Reshaping a nanobody against the phosphatase KdsC

The target is the bacterial enzyme 3-deoxy-D-manno-octulosonate 8-phosphate phosphatase, KdsC, and the binder is a nanobody. All structures and outcomes here are model predictions, and experiments might show different effects on binding.

Target sequence: MTSPNGINGSGMEAAGKILASARKVRLVAFDVDGVLTDGKVSYTSSGEEIKSFNVRDGHAIRLARRAGLTVAFITGRKSPMVDIRAMDLGVEHVFQGVKDKIVVLDSLLSTLGLDHSQVAYMGDDLVDLPVLLKVGLGCAVADAPLEVRDRAAIVFDSPGGCGAARDLIVFILKAQNMWDSILKRYL

Starting nanobody: QVQLQESGGGLVQAGGSLRLSCAASGTIFNSFLVGWYRQAPGKERELVAGIFFVGITVYADSVKGRFTISRDNAKNTVYLQMNSLKPEDTAVYYCAVIKRERGRYSLVPDYWGQGTQVTVSS

Backbone model:
């Protein structure tokens, strides 16, 4: 398709592809550590793990769900705090202790009747690459390793645990023309 | 309503670097897309680099790895760092803004700057 007003080229095609992919998204899936958290691992002296989540990411997840998007957490670690966070946010699809994230994602897609083009996935490390490379919107946080950032379809400005998940959700909601309606509730 | 002014163009030897700046009279950091476009003689304008409102960047294939778009929200300014310049990069470079998504997107800018010439000699 020729672009309006004679603006053509691979840059316009790249921008259009990202927007078209964002329009198709029905499932937004997140890695937890380094995406919903800042990636630090904290322990008490008795060995209890502590996780800190960003409240703005949490609010965005609630907005995504209210708008009809499905949200999932897919993490290689096992942590009761992830279950607590998911319950607090109403996230129904939480997969912990995952060895092969693409296998778990494929199973979830079968259950939901979706395909990979309808998925946005945000990751932060090499283990996320098989998912990032297959989904419609493979996304990286700002502080992901270069190898991940170079191969993601989108690299966000925000680091993990500092609003990156919110930024992805807001981008999708704007691309789907839902954001103005959502914003009106607060104006 | 938004006025855009580019600066930083000029003549540079192949392999050199330039940094373009685009200063805006009104806020642009909530704009849906802010982009650098270029128009070489006899060619159509092309999007060279764009930055969506949340920092998502896109690049034309011909400039990936050499050009970097960035922004400074406090100064209401967008930059294009152009490294490893080639004669093929010779063009007028324009800053342009898509202000809002209004229930659709067309990727056609609402506002354009006046342009700044970049000339890369062999």
């Amino acid at each position: 398709m020729t672009s309006p007003n004679g603006i053509n080229g691979s840059g316009m095609e790249a921008a259009g592809k990202i927007l078209a992919s964002a329009r198709k998204v029905r499932l937004v899936a997140f890695d937890v550590d380094g995406v919903l958290t800042d990636g630090k691992v904290s322990y008490t002296s008795s060995g209890e793990e502590i996780k800190s989540f960003n409240v703005r990411d949490g609010h965005a997840i609630r907005l995504a769900r209210r708008a009809g998007l499905t949200v999932a957490f897919i993490t290689g670690r096992k942590s009761p705090m992830v279950d607590i966070r998911a319950m607090d946010l109403g996230v129904e699809h939480v997969f912990q202790g995952v060895k092969d994230k693409i296998v778990v994602l494929d199973s979830l897609l079968s259950t939901l009747g979706l395909d990979h083009s309808q998925v946005a996935y945000m990751g932060d490390d090499l283990v996320d690459l098989p998912v990032l490379l297959k989904v419609g919107l493979g996304c990286a946080v700002a502080d992901a390793p270069l190898e991940v950032r170079d191969r993601a379809a989108i690299v966000f400005d925000s680091p993990g645990g500092c609003g990156a998940a919110r930024d992805l959700i807001v981008f999708i909601l704007k691309a789907q023309n839902m954001w103005d309606s959502i914003l009106k509730r607060y104006l | 309503q938004v006025q855009l002014q580019e600066s930083g163009g000029g003549l540079v030897q192949a392999g050199g670097s330039l940094r373009l700046s685009c200063a805006a009279s009104g806020t642009i950091f909530n704009s849906f897309l802010v982009g650098w476009y270029r128009q070489a003689p006899g060619k159509e304008r092309e999007l060279v680099a764009g930055i969506f409102f949340v920092g998502i960047t896109v690049y034309a294939d011909s400039v990936k790895g050499r050009f970097t778009i960035s922004r400074d929200n406090a100064k209401n300014t967008v930059y294009l760092q152009m490294n490893s310049l080639k004669p093929e990069d010779t063009a007028v470079y324009y800053c342009a803004v898509i202000k809002r998504e209004r229930g659709r997107y067309s990727l056609v800018p609402d506002y354009w700057g006046q342009g700044t010439q970049v000339t890369v000699s062999s």

Residues are numbered sequentially along each chain, not by an antibody scheme. The starting nanobody lays CDR2 residues F52, F53, V54 and I56 around the target's helical F171 and nearby loop residue F156. F32 in CDR1 touches target L19 and K174, while L107 in CDR3 rests on the helix bearing M12, A15 and L19. The framework meets the target's N-terminal stretch, and binder R71 and R100 form salt bridges with target D157 and D180.

Each candidate is made from the best design so far, called the reference, and compared with it. Replacements are always in the binder.

What does V54I do? In CDR2, V54 lies against target F156, D167 and F171.

Prediction: The candidate ranks about level, and the reference stays. I54 keeps those partners and adds a backbone hydrogen bond with target D157. The site seems to accept an extra methyl group without rewarding it.

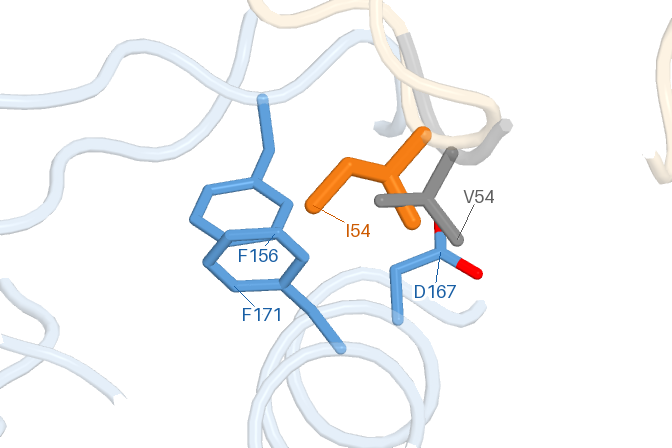
V54I beside target F156, D167 and F171, with the old side chain gray, the new one orange and target residues blue. Each close-up shows one of several predicted models, with close polar atoms joined by dashes; a bond that most other predictions lack is treated as absent in the text.

How do V54Y and V58L fare together? V54 meets target F156, D167 and F171, and V58, also in CDR2, sits on the helical A14 and A15.

Prediction: The candidate ranks far worse and has no reliable pose. Either larger side chain might crowd its site, but their effects cannot be separated.

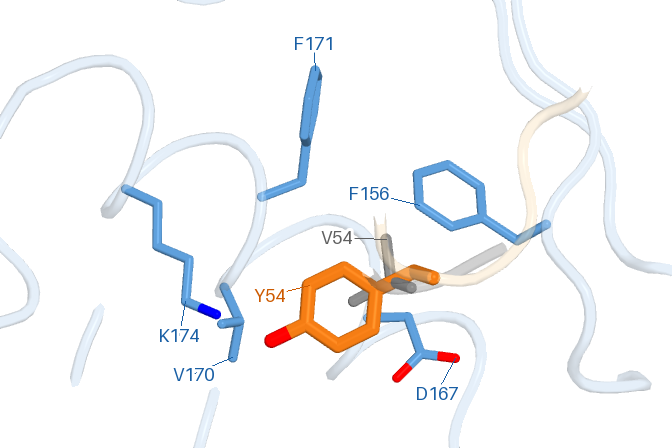
V54Y with target F156, D167, V170, F171 and K174.

What follows from F52H? The ring of F52, in CDR2, touches target L19 and F171.

Prediction: The candidate scores far below the reference, with no dependable placement on the target. Histidine is smaller and more polar, so it is probably a poor partner for these hydrophobic side chains.

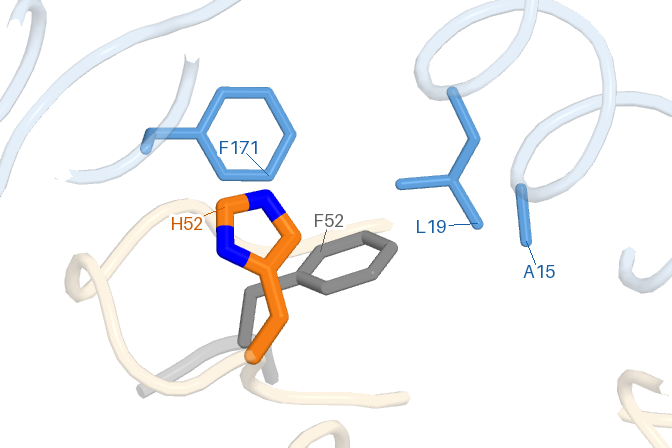
F52H laid onto the earlier design's pose, near target A15, L19 and F171.

What about F53Q with L107V? F53 in CDR2 contacts target V170, F171 and K174, and L107 in CDR3 covers M12, A15 and L19.

Prediction: Predicted affinity is much lower, and the binding geometry is uncertain. Glutamine gives up an aromatic face and valine shortens the reach, so either or both could thin the hydrophobic packing.

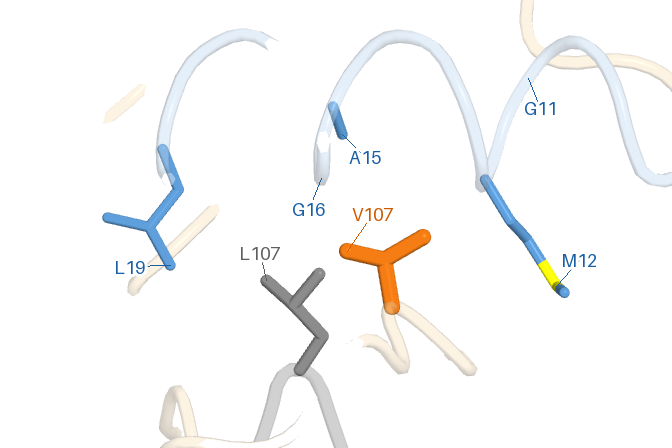
L107V with target G11, M12, A15, G16 and L19.

Where does F32W lead? F32, in CDR1, rests against target L19 and K174.

Prediction: The modelled interface improves greatly, and this candidate becomes the reference. W32 keeps both partners and also reaches target F171 and A175, while binder V54 gains a backbone hydrogen bond with D157. The broader indole ring probably covers the surface between the two helices more fully.

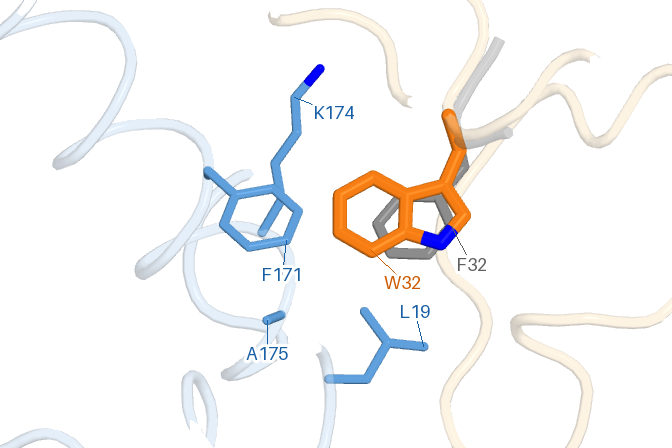
F32W among target L19, F171, K174 and A175.

How does W32F combined with R104S compare? W32 spans target L19, F171, K174 and A175, whereas R104 in CDR3 has no lasting target contact.

Prediction: The candidate comes out behind in the prediction. F32 misses A175, S104 only grazes target R23, and binder F52 picks up A15. The smaller ring is a plausible cause, though this pair does not isolate it.

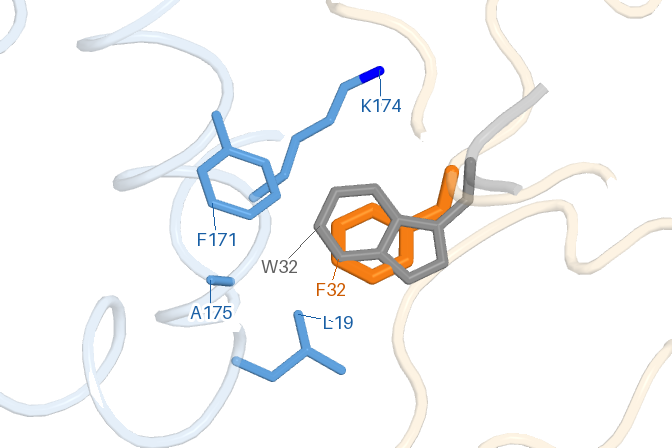
W32F beside target L19, F171, K174 and A175.

What happens with G55L and D110A? G55 in CDR2 just brushes target V155 and D157, and D110 in CDR3 makes no consistent contact.

Prediction: The candidate ranks far worse, and no trustworthy pose emerges. The old contacts are too sparse to explain this or to single out either replacement.

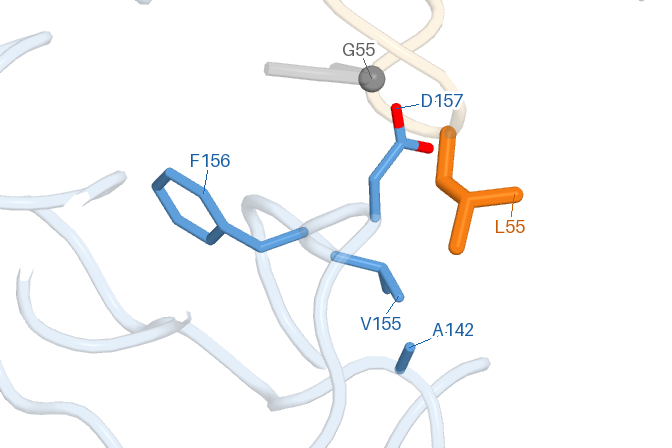
G55L laid onto the earlier design's pose, near target A142, V155, F156 and D157.

And G55L alone, with the glycine lightly touching target V155 and D157?

Prediction: It scores far below the reference and lacks a reliable pose, so this replacement is enough to cause a large drop. Glycine needs little room and allows backbone angles that leucine disfavors. CDR2 may need either property to settle beside the target's loop.

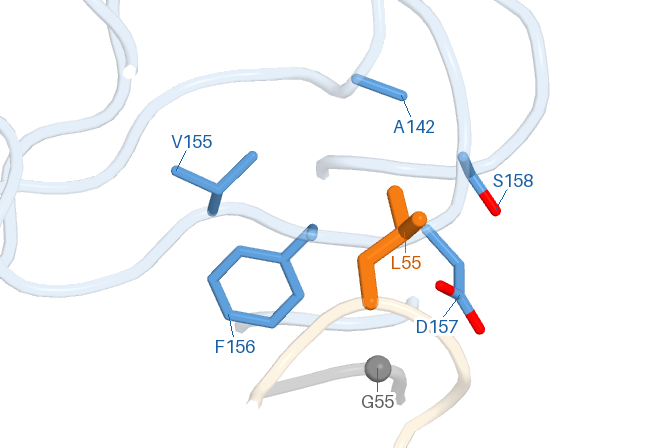
G55L on the earlier design's pose, with target A142, V155, F156, D157 and S158.

What is the effect of L107G? This CDR3 leucine lies across target M12, A15 and L19.

Prediction: The modelled interface deteriorates sharply, leaving no convincing pose. Glycine probably leaves the helix face uncovered and may loosen CDR3. The result is consistent with the drop in the candidate carrying L107V.

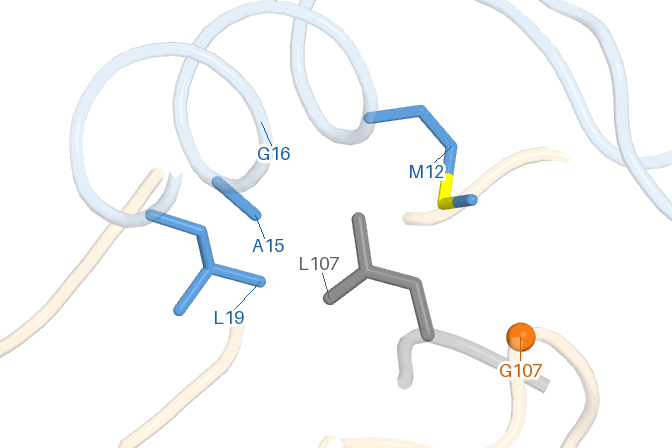
L107G laid onto the earlier design's pose, facing target M12, A15, G16 and L19.

How do I56A and R100W fare as a pair? I56 in CDR2 contacts target I154, F156 and F171, and R100 in CDR3 forms a salt bridge with D180.

Prediction: Predicted affinity is higher, and the new reference carries both replacements along with W32. A56 retains only I154. W100 lies against target K174, W179 and D180 and hydrogen-bonds to the K174 backbone. Binder F52 moves from L19 to A15 and I18, while binder E101 and G103 lose their polar links to target R23.

The tryptophan's packing may outweigh the lost salt bridges, and alanine may give CDR2 room to settle. Neither replacement is tested alone, so the credit belongs to the pair.

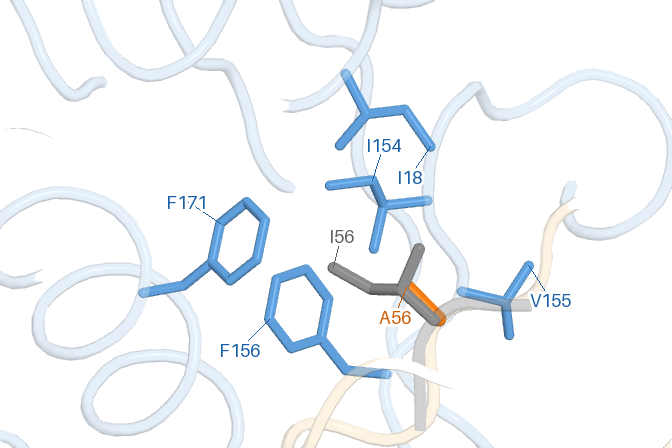
I56A with target I18, I154, V155, F156 and F171.

On this reference, what do G55L and I98T produce? G55 skims target V155 and D157, and I98 in CDR3 has no regular target partner.

Prediction: The candidate falls far behind in the prediction. L55 meets target F156, D167, V170 and F171 and forms a backbone hydrogen bond with D157, while T98 still lacks a steady contact. Binder W32 loses F171, F53 loses V170 and V54 loses F156. Leucine appears to take over surface that its neighbors had occupied, although I98T may also contribute.

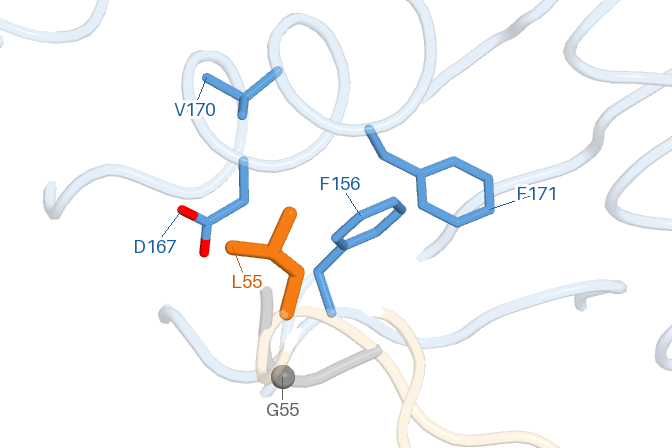
G55L with target F156, D167, V170 and F171, the old binder laid onto the new pose.

What if G55L is paired with V58I? G55 is at the edge of target V155 and D157, and V58 rests on A14 and A15.

Prediction: The candidate ranks far worse, and the pose shifts. L55 reaches target V170 and F171 and bonds to the D157 backbone, while I58 touches A15, I18 and I154. Binder W32 loses F171 and K174. The new contacts seem to come at the cost of the established fit.

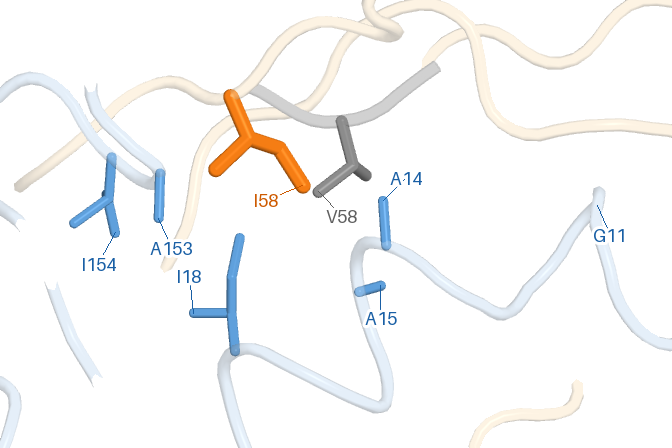
V58I near target G11, A14, A15, I18, A153 and I154.

How does V58I do by itself, where valine touches target A14 and A15?

Prediction: It scores below the reference. I58 keeps only A15, binder F52 loses that same alanine, and V54 loses its backbone bond with D157. Against this close-lying helix, even one more methyl group may nudge CDR2 out of place.

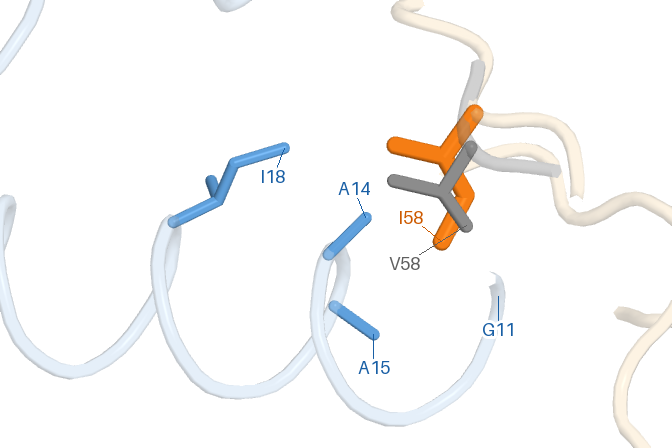
V58I facing target G11, A14, A15 and I18.

What does G55L alone do now that A56 is next door? The glycine has only faint contact with target V155 and D157.

Prediction: Predicted affinity is much lower, and the nanobody shifts. L55 touches target V170 and bonds to the D157 backbone, but binder F53 loses V170, L47 loses M12 and R45 loses its backbone bond with N8. A smaller neighbor apparently does not make leucine fit.

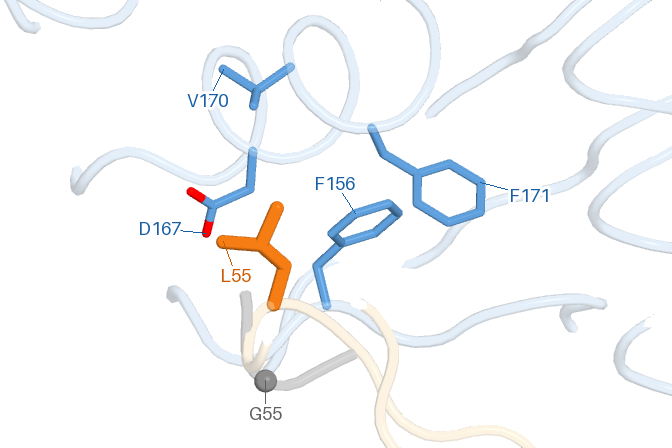
G55L beside target F156, D167, V170 and F171, with the old binder laid onto the new pose.

What comes of W32F on its own? W32 contacts target L19, F171, K174 and A175.

Prediction: The modelled interface deteriorates. F32 holds only L19, and binder W100 gains A175 but loses W179 and D180. This isolates the preference for tryptophan at position 32 and suggests that its ring also helps position W100.

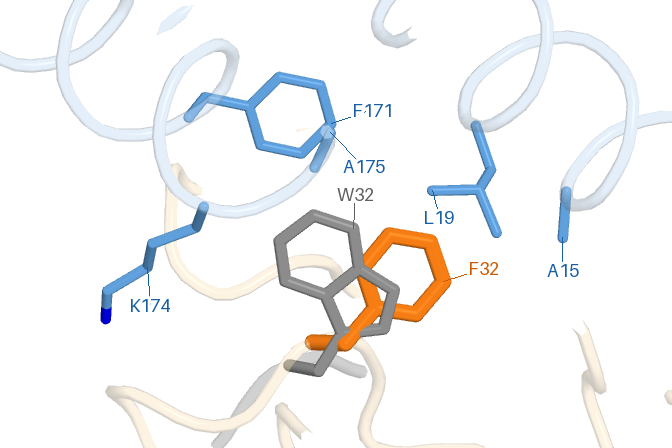
W32F with target A15, L19, F171, K174 and A175.

How does G55L fare with S106T? G55 grazes target V155 and D157, while S106 in CDR3 has no persistent contact.

Prediction: The candidate scores far below the reference. L55 touches only D157, T106 finds no steady partner, and binder V54 loses its backbone bond with D157. Leucine lands differently from one candidate to another yet always accompanies a large drop, which points more to a disturbed CDR2 than to one particular clash.

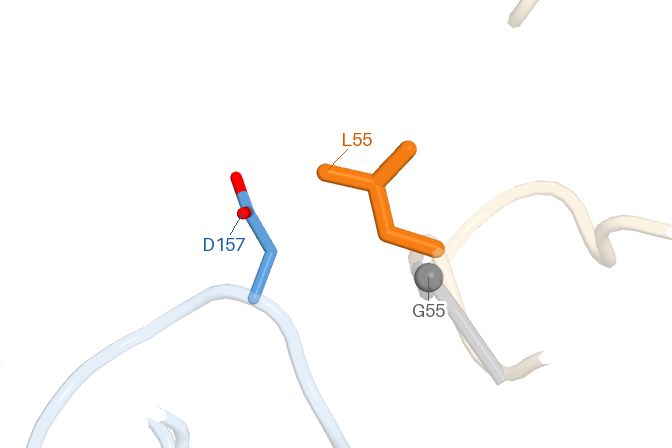
G55L next to target D157.

The best design overall carries F32W, I56A and R100W. It ranks far better than the start, and confidence in its predicted interface is moderate.

Final nanobody: QVQLQESGGGLVQAGGSLRLSCAASGTIFNSWLVGWYRQAPGKERELVAGIFFVGATVYADSVKGRFTISRDNAKNTVYLQMNSLKPEDTAVYYCAVIKWERGRYSLVPDYWGQGTQVTVSS

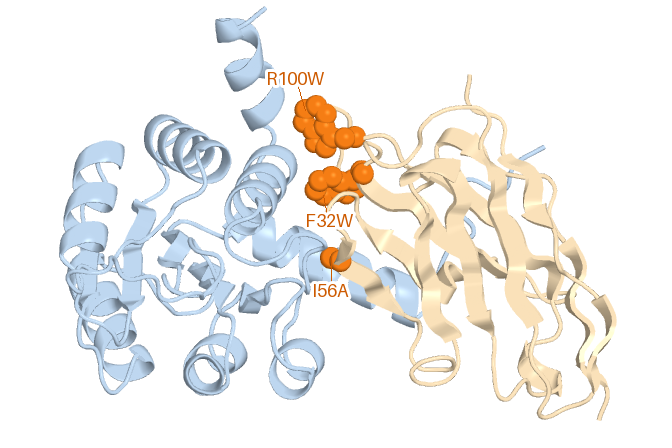
The whole final complex, with the target pale blue, the binder pale orange and side chains that differ from the start as orange spheres.

For this target, the predictions favor broad hydrophobic cover of the helices bearing L19 and F171. In the binder, that means tryptophan at 32, phenylalanine at 52 and leucine at 107. F53 also sits in this patch, though it is never changed alone. W100, reaching toward target K174 and W179, is favored in combination with A56.

Elsewhere, the predictions favor compact binder residues: valine or isoleucine at 54, glycine at 55 and valine at 58. The framework contacts with the target's N-terminal stretch and the salt bridge from binder R71 to target D157 persist but are untested. The changes to avoid are histidine at 52, a smaller ring at 32, loss of the side chain at 107, and added bulk at 55 or 58, even when that bulk makes new contacts.